# An antibody Fv against a LysR family regulator

An arginine sits in the loop between two strands of our target, a LysR family transcriptional regulator from Actinomycetes. With a glycine on one side and a glutamate on the other, it gives an antibody opposite charges and exposed backbone to work with.

Here is the target: MDLNLLKGLDALLEHRSVQDAAAQLGLTQPAVSRILARLRTATGDAILVRAGREMVPTGRALELRDEVRDLVARAESVLAPRRRPRSCDVVARVHRPLPRRVPVGGRADPRTDGG

And here is the starting Fv: VH: QVQLQQSGSEMARPGASVKLPCKASGDTDDYYGFHWVKQRHGHGPEWIGNIFFYKGMTNYAEKFKNKVTLTVDRSSRTVYMHLSRLTSEDSAVYYCTRDPEDDDSFYWGQGTSLTVSS VL: DILMTQTPLSLPVSLGDQASISCRSSQNLLRYSGNNNLEWYLQRPGQSPKLLIYKASNRASGVPDRFSGSGSGTDFTLKISRVEAEDLGIYYCFQARYGLFTFGGGTKLEIK

Predicted complex (target, then binder):
């Protein structure tokens, strides 16, 4: 299973459409159809079936949706350019914390964004 | 070419159940859905739900979830709609349809006229 | 469920008139790719519905060019430029988002 199959699966589950998934991924419709065929082989599941002019997910595909979304987002985060470190150190330099004793260390700022 | 054959007329008594067939010929793809549509005389069509030969997957309109059960027989390529606890409001024409390929029209059966009367 | 509201319910015409039928969806039918998931059907007495327009504006095969569909998102219109006798019947708009199908209440096109 490669990461491009997971990206394809995420787009197919979001849009429930080969055409719409292709538009989002910047791929041709035949390329997305081949991704769907590989996903069917890899999972042993249809993933999407046709209902009218749209497709609907299988029960198995619905079970996978949130996990696939999270995996793709996490994979993209790992490969993204590294953000600058949080500015606790930078903010301290700009604010120049005094070398005074702080009575009781306060709790961490609730806006300390791990992310 | 897909063709859908339904029974022409069905009669039933109030309180009974019926099983309406839709036989598909020329259809080999399990990933296309079969839909049922109810149309009472003088009313617009109402979608009931669909079923796939693929694992017998179903979806139902909320209105019909406690009235209808859809099943398939893979050996005869037949879709069945089971209606329970019949009343006079179940008297209608019931169409079976099969999903179109791309820009084509849906395939329609001729409809089954169900009459529920004592 | 997505609700589909058609107006008018009845549209009396003379042959040769223009006719206009409106359909409003409770939810947006515009797809990511730019297509609207909205269809128009004509049902003549004793027949199953027949597709006229798909993707809001595309005529189905064999449908005369006097039929045209327009609109996007939630508001859609079917127009008939010159009504002929074969056009009489009941018109339904239809949507199929997420495998859940909804027909409008219908518009009866009839001779006044």
């Amino acid at each position: 299973m490669d990461l491009n199959l997971l990206k394809g699966l995420d787009a197919l589950l979001e849009h429930r459409s080969v055409q719409d998934a292709a538009a989002q991924l910047g791929l041709t419709q035949p390329a997305v159809s081949r991704i769907l065929a590989r996903l069917r082989t890899a999972t042993g599941d249809a993933i999407l079936v046709r209902a009218g002019r749209e497709m609907v997910p299988t029960g198995r595909a619905l079970e996978l949706r949130d996990e696939v979304r999270d995996l793709v987002a996490r994979a993209e985060s790992v490969l993204a350019p590294r953000r600058r470190p949080r500015s606790c150190d930078v903010v301290a330099r700009v604010h120049r914390p005094l070398p005074r004793r702080v009575p009781v260390g306060g709790r961490a700022d609730p806006r300390t964004d791990g992310g | 070419q897909v063709q859908l054959q339904q029974s022409g007329s069905e009669m039933a008594r109030p309180g009974a159940s019926v099983k309406l067939p839709c036989k598909a010929s020329g259809d080999t793809d399990d990933y296309y859905g079969f839909h049922w549509v109810k149309q009472r005389h003088g009313h617009g069509p109402e979608w009931i739900g669909n079923i796939f030969f693929y694992k017998g997957m179903t979806n139902y309109a909320e209105k019909f979830k406690n009235k209808v059960t859809l099943t398939v027989d893979r050996s005869s390529r037949t879709v069945y709609m089971h209606l329970s606890r019949l009343t006079s409001e179940d008297s209608a024409v019931y169409y079976c349809t099969r999903d179109p390929e791309d820009d084509d029209s849906f395939y329609w059966g001729q409809g089954t006229s169900l009459t529920v009367s004592s | 469920d997505i609700l589909m509201t058609q107006t008018p319910l009845s549209l009396p015409v003379s042959l040769g008139d223009q006719a206009s039928i409106s359909c409003r969806s409770s939810q947006n039918l515009l797809r990511y790719s730019g297509n609207n998931n909205l269809e128009w059907y004509l049902q003549r007495p004793g027949q199953s519905p027949k597709l006229l327009i798909y993707k809001a504006s595309n005529r189905a095969s064999g449908v005369p060019d006097r039929f045209s569909g327009s609109g996007s998102g939630t508001d859609f219109t079917l127009k008939i430029s010159r009504v002929e006798a074969e056009d009489l019947g009941i018109y339904y708009c239809f949507q199929a988002r997420y495998g859940l199908f909804t027909f409008g209440g219908g518009t009866k096109l009839e001779i006044k």

Binder residues carry HC or LC, for heavy or light chain, and all others belong to the target. Numbering is sequential along each chain. Each round mutates the parent sequence, our best design so far. Every structure and binding effect is computed, not measured, and may be mistaken.

## Round 1: HC S105K + LC Y32V + LC F101L

We begin with LC Y32, which lies against H15, D20, A23 and Q24. LC F101 covers A51 and G52, and HC S105 grazes R53.

Predicted binding is essentially unchanged. The valine loses the helical surface and the leucine only brushes G52, but the pose shifts and HC D102 gains a salt bridge to R50. Gains may offset losses.

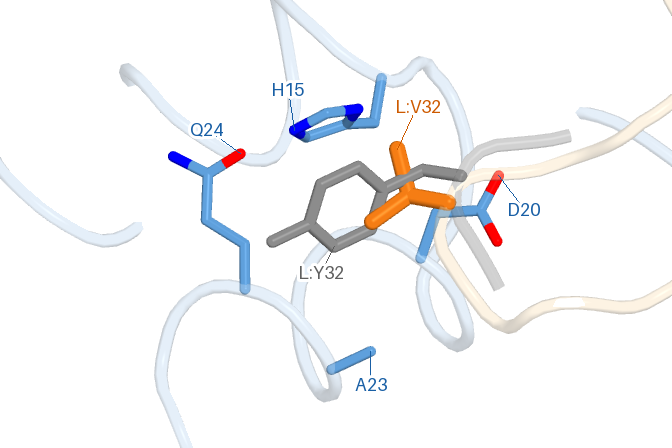
LC Y32V beside H15, D20, A23 and Q24, with the old side chain gray, the new one orange and target residues blue. Dashes in these pictures mark polar contacts in a single prediction; the discussion ignores those that don't recur across predictions.

## Round 2: HC F106L + LC R31D + LC G99T

LC R31 forms salt bridges with D20 and E54 and hydrogen-bonds to the H15 backbone. HC F106 rests on G52, while LC G99 skims A51, E54 and V56.

The trio is predicted to weaken binding severely, and no reliable complex emerges. Placing an aspartate between acidic residues plausibly causes repulsion, though the other mutations may contribute.

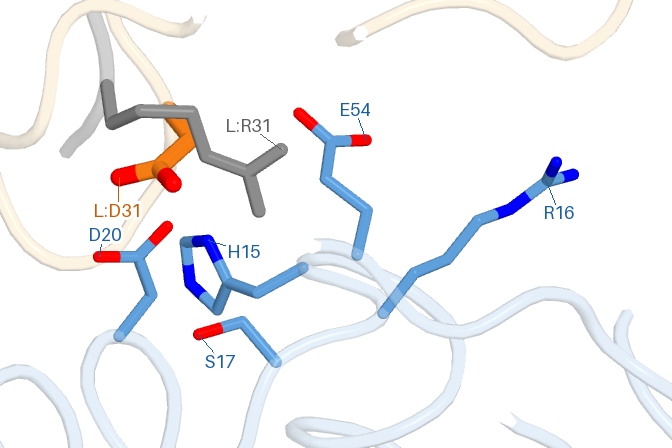
LC R31D laid onto the parent pose, with H15, D20 and E54.

## Round 3: HC Y32N + LC Y32D + LC Y98F

Now take three tyrosines. HC Y32 leans on R50, LC Y32 covers the helical patch, and LC Y98 hydrogen-bonds to E54 through its backbone.

The combination is predicted to be neutral. The pose moves, the aspartate finds no lasting partner, and the phenylalanine loses the E54 bond. HC N32 adds a hydrogen bond to R50, perhaps compensating.

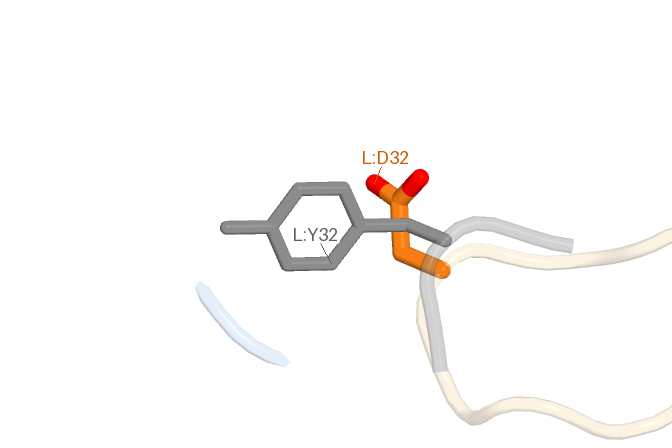
LC Y32D, with the old binder laid onto the new pose.

## Round 4: HC K55R + LC Y32N

HC K55 makes a salt bridge with D45, and LC Y32 again starts against the helix.

We see little change in predicted binding. In a shifted pose, the arginine bonds to the G44 backbone instead, and the asparagine has no steady contact. Apparently neither original interaction is indispensable.

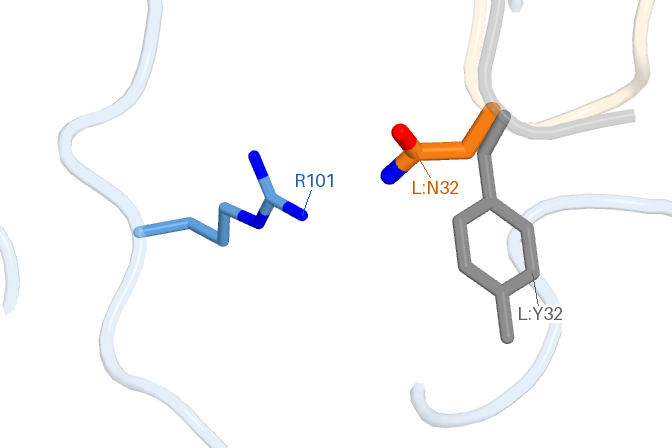
LC Y32N and R101, with the old binder laid onto the new pose.

## Round 5: HC D103G

HC D103 sits at the fringe of R53, hardly in contact.

Removing its side chain is computed to be neutral. The glycine stays peripheral, while neighboring HC D102 trades its backbone bond to R53 for a salt bridge with R50 as the pose adjusts. This aspartate seems to contribute little.

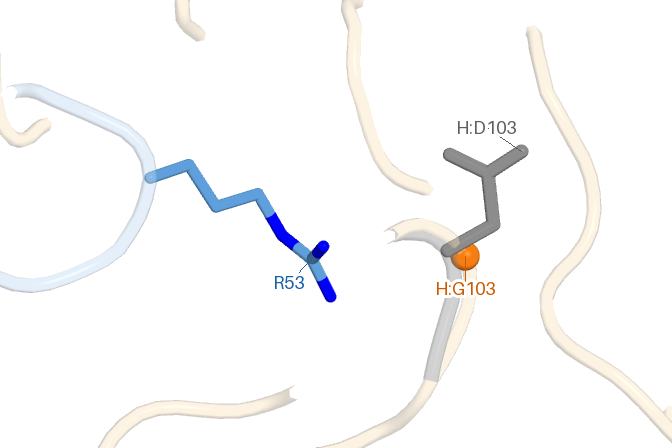
HC D103G and R53, with the old binder laid onto the new pose.

## Round 6: HC Y31W + HC G33S + HC D99E

HC Y31 nestles against R40, A46 and V49, and both it and HC G33 make backbone hydrogen bonds with R50's backbone. HC D99 lies along R50 to G52, bonding to the G52 backbone.

This set is predicted to destabilize the complex greatly, leaving no trustworthy pose. Every replacement is larger, so crowding along the strand is a reasonable guess, but we cannot single one out.

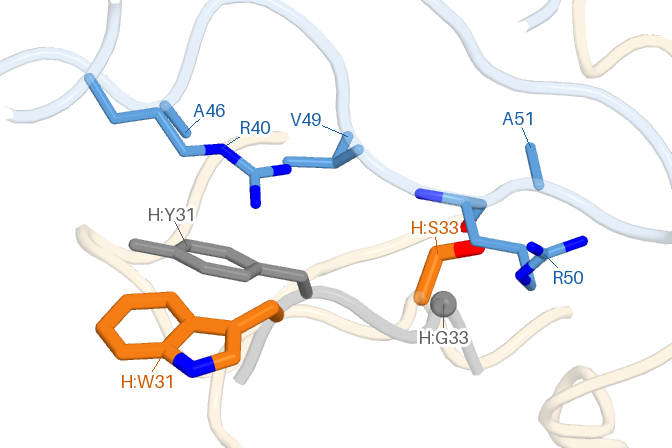
HC Y31W + HC G33S laid onto the parent pose, with R40, A46, V49, R50 and A51.

## Round 7: HC Y54I + LC Y32V + LC G99R

HC Y54 hydrogen-bonds to D45 and the A46 backbone. It changes along with LC Y32, on the helix, and LC G99, at the edge of E54.

Predicted binding is reduced. The isoleucine only grazes A46 and V49, neither new LC residue holds the target, and LC R31 and LC S33 lose polar bonds to D20. Losses on both flanks may add up.

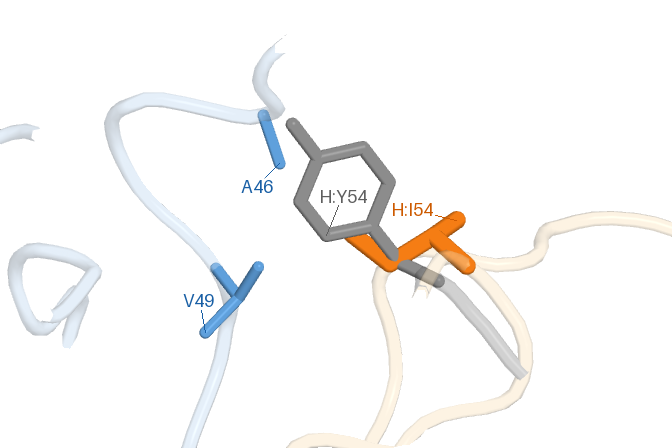
HC Y54I near A46 and V49, with the old binder laid onto the new pose.

## Round 8: HC Y32R + HC Y54L + HC N59R

Again we replace HC Y54, the partner of D45 and A46, now with HC Y32, which touches R50, and HC N59, which brushes V56.

The net effect is predicted to be neutral. The leucine gives up the hydrogen bonds, HC R32 brings like charge near R50, and HC R59 settles against V56. Losing those bonds therefore seems insufficient to explain round 7.

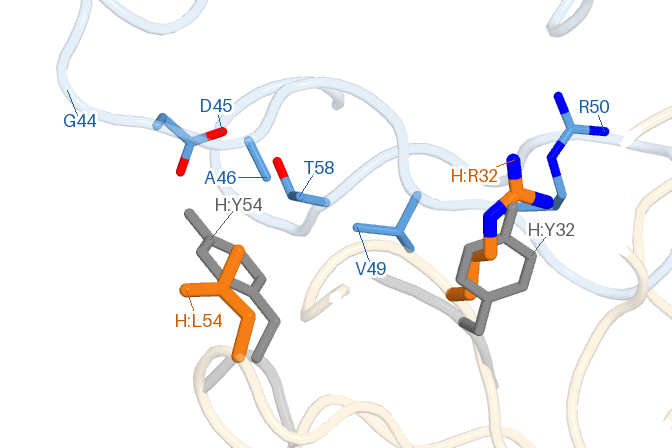
HC Y54L + HC Y32R with D45, A46, V49 and R50.

## Round 9: LC Y54A

LC Y54 is a framework residue in glancing contact with R53.

Truncating it leaves predicted binding about the same. The alanine is out of reach, and in the shifted pose HC F106 meets R53 as HC P100 withdraws. The ring appears dispensable here.

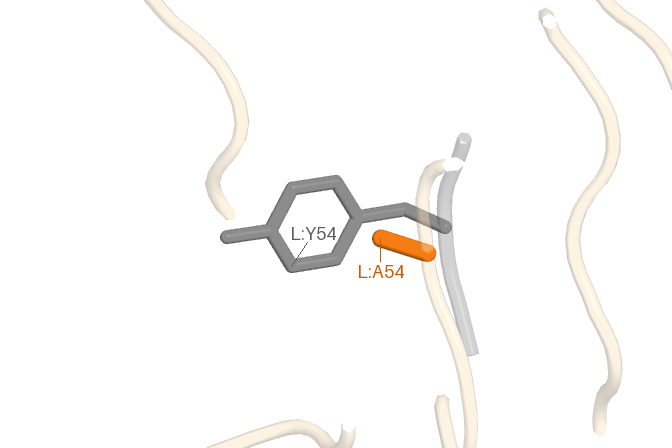
LC Y54A, with the old binder laid onto the new pose.

## Round 10: HC Y32F + HC F106L

HC Y32 lies against R50, and HC F106 against G52.

The pair is computed to make little difference. The phenylalanine keeps R50 without a hydroxyl, while the leucine loses touch with the target. That makes HC F106L an unlikely sole cause of the round 2 result.

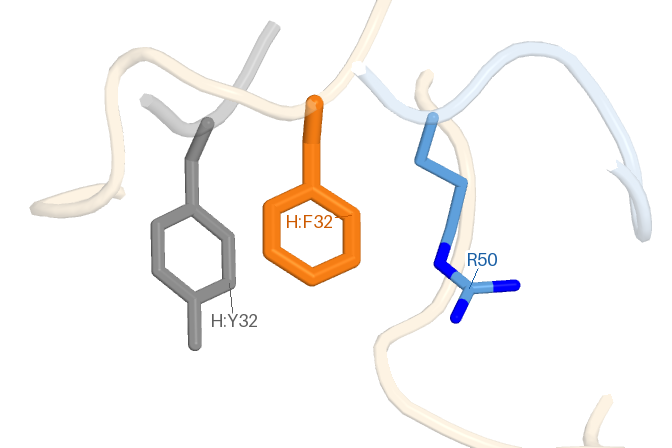
HC Y32F beside R50.

## Round 11: HC D104S + LC Y98S + LC G99L

HC D104 and LC Y98 use their backbones to bond to R53 and E54, respectively. LC G99 is marginal.

Predicted binding holds level. Both serines keep those bonds, and the leucine makes no lasting contact. Backbone interactions can survive a side-chain swap, which probably explains the tolerance.

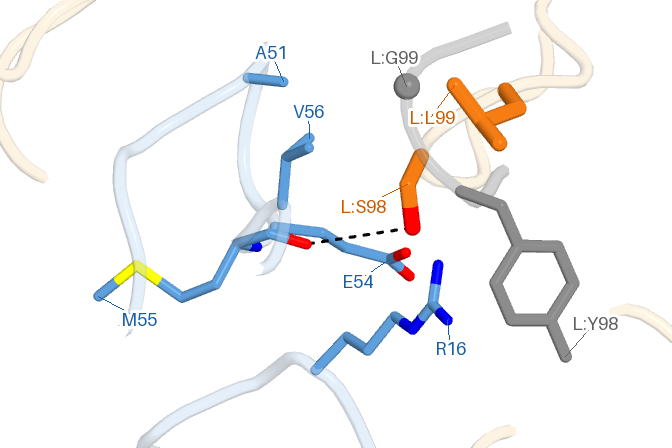
LC Y98S + LC G99L near R16, A51, E54 and V56.

## Round 12: LC Y32K + LC K55R

LC Y32 covers its helical patch, and LC K55 lightly touches Q19.

These mutations are predicted to be neutral. The pose shifts, bringing LC K32 near the like-charged R65 and LC R55 to the edge of R53. The contacts do not explain why this costs so little.

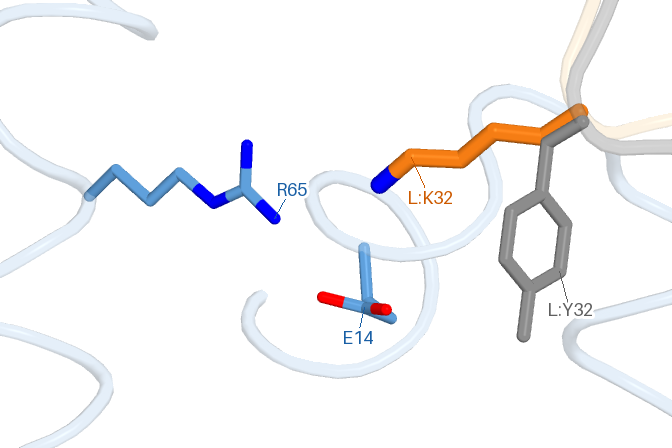
LC Y32K with E14 and R65, the old binder laid onto the new pose.

## Round 13: LC R97H + LC Y98N

Both residues engage E54, LC R97 by a salt bridge and LC Y98 through its backbone.

The pair is predicted to strengthen binding and joins the parent sequence. The histidine hydrogen-bonds to E54, while the asparagine keeps the backbone bond and reaches the T112 backbone. The pose shifts, and LC K55 bonds to Q19. Compact polar groups may fit better here, though neither mutation is tested alone.

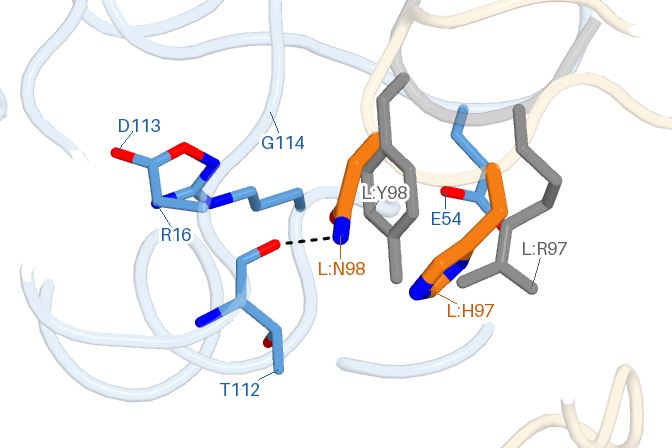
LC Y98N + LC R97H with R16, E54 and T112.

## Round 14: HC F52H

In the new parent, HC F52 lies against V49, R50 and V56.

This mutation is computed to be favorable, and we keep it. Histidine retains V49 and adds a hydrogen bond to the R50 backbone. The likely advantage is a ring that can both pack and satisfy a polar group on the strand.

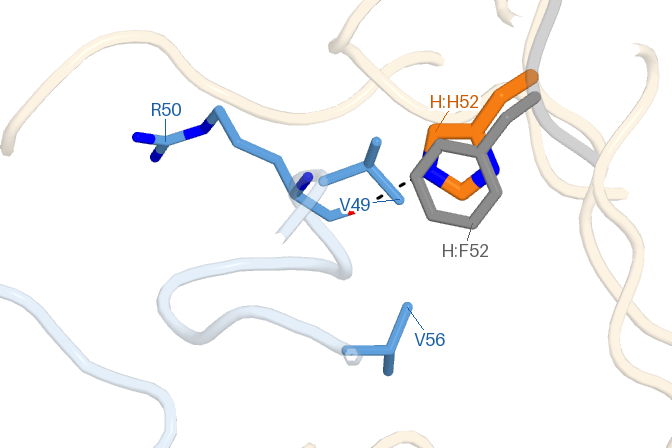
HC F52H with V49, R50 and V56.

## Round 15: HC D102N

HC D102 now only skirts R50.

Predicted binding is unchanged, so the parent stays. The asparagine brushes R53 instead, suggesting that the charge was doing little.

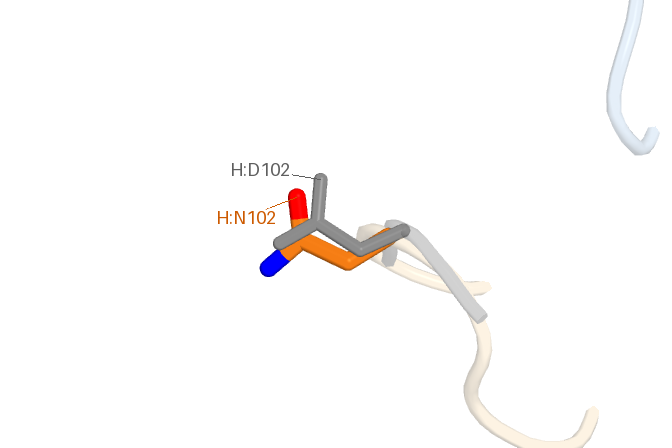
A close-up of HC D102N.

## Round 16: HC F34Y + HC N50M + LC N35H

HC F34 has no steady target contact, HC N50 grazes A51, and LC N35 hydrogen-bonds to Q19.

Together they are predicted to stabilize the complex, and all are carried forward. The methionine packs against A51, the histidine both bonds to and rests on Q19, and the tyrosine stays uninvolved. Closer packing may outweigh LC R31's lost bonds to H15 and D20, but the credit cannot be divided.

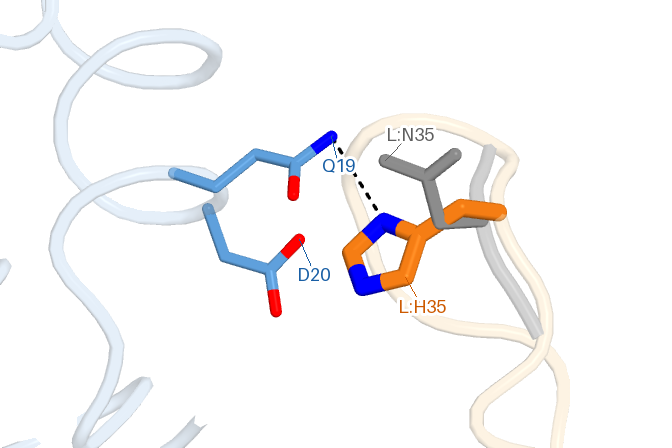
LC N35H with Q19 and D20.

## What the predictions favor

Our best design combines HC F34Y + HC N50M + HC F52H with LC N35H + LC R97H + LC Y98N. Its modelled interface is confident, and its predicted binding is far better than at the start.

Here is its sequence: VH: QVQLQQSGSEMARPGASVKLPCKASGDTDDYYGYHWVKQRHGHGPEWIGMIHFYKGMTNYAEKFKNKVTLTVDRSSRTVYMHLSRLTSEDSAVYYCTRDPEDDDSFYWGQGTSLTVSS VL: DILMTQTPLSLPVSLGDQASISCRSSQNLLRYSGHNNLEWYLQRPGQSPKLLIYKASNRASGVPDRFSGSGSGTDFTLKISRVEAEDLGIYYCFQAHNGLFTFGGGTKLEIK

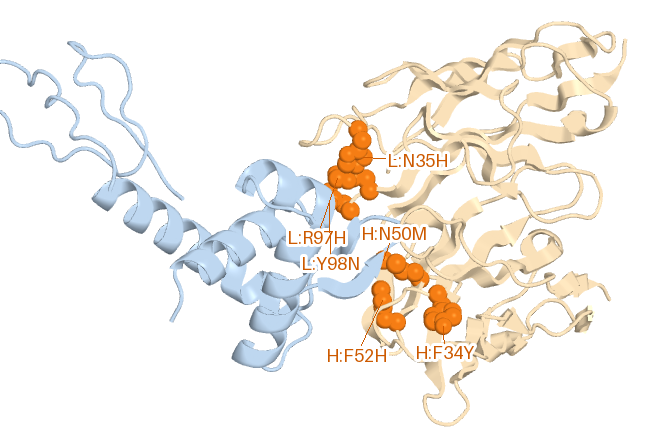
The final complex, target pale blue and binder pale orange, with mutated side chains as orange spheres.

The predictions favor a close fit along V49 to E54. Aromatic HC Y31 and compact HC D99 follow that stretch, with HC M50 against A51. The clearest single lesson is HC H52, a polar ring that covers V49 and bonds to the R50 backbone.

Around R53, LC E39 supplies a countercharge, while HC 102 and 104 use their backbones and tolerate neutral side chains. E54 suits hydrogen-bonding partners such as LC N37, LC H97 and the LC N98 backbone. On the helix, Q19 and D20 take polar residues such as LC S33 and LC H35. LC Y32 covers much surface but proves replaceable in several models.

Avoid enlarging HC 31, 33 and 99 together or stripping contacts from both flanks at once, and be wary of an acid at LC 31, near D20 and E54. Each warning rests on a prediction for combined mutations.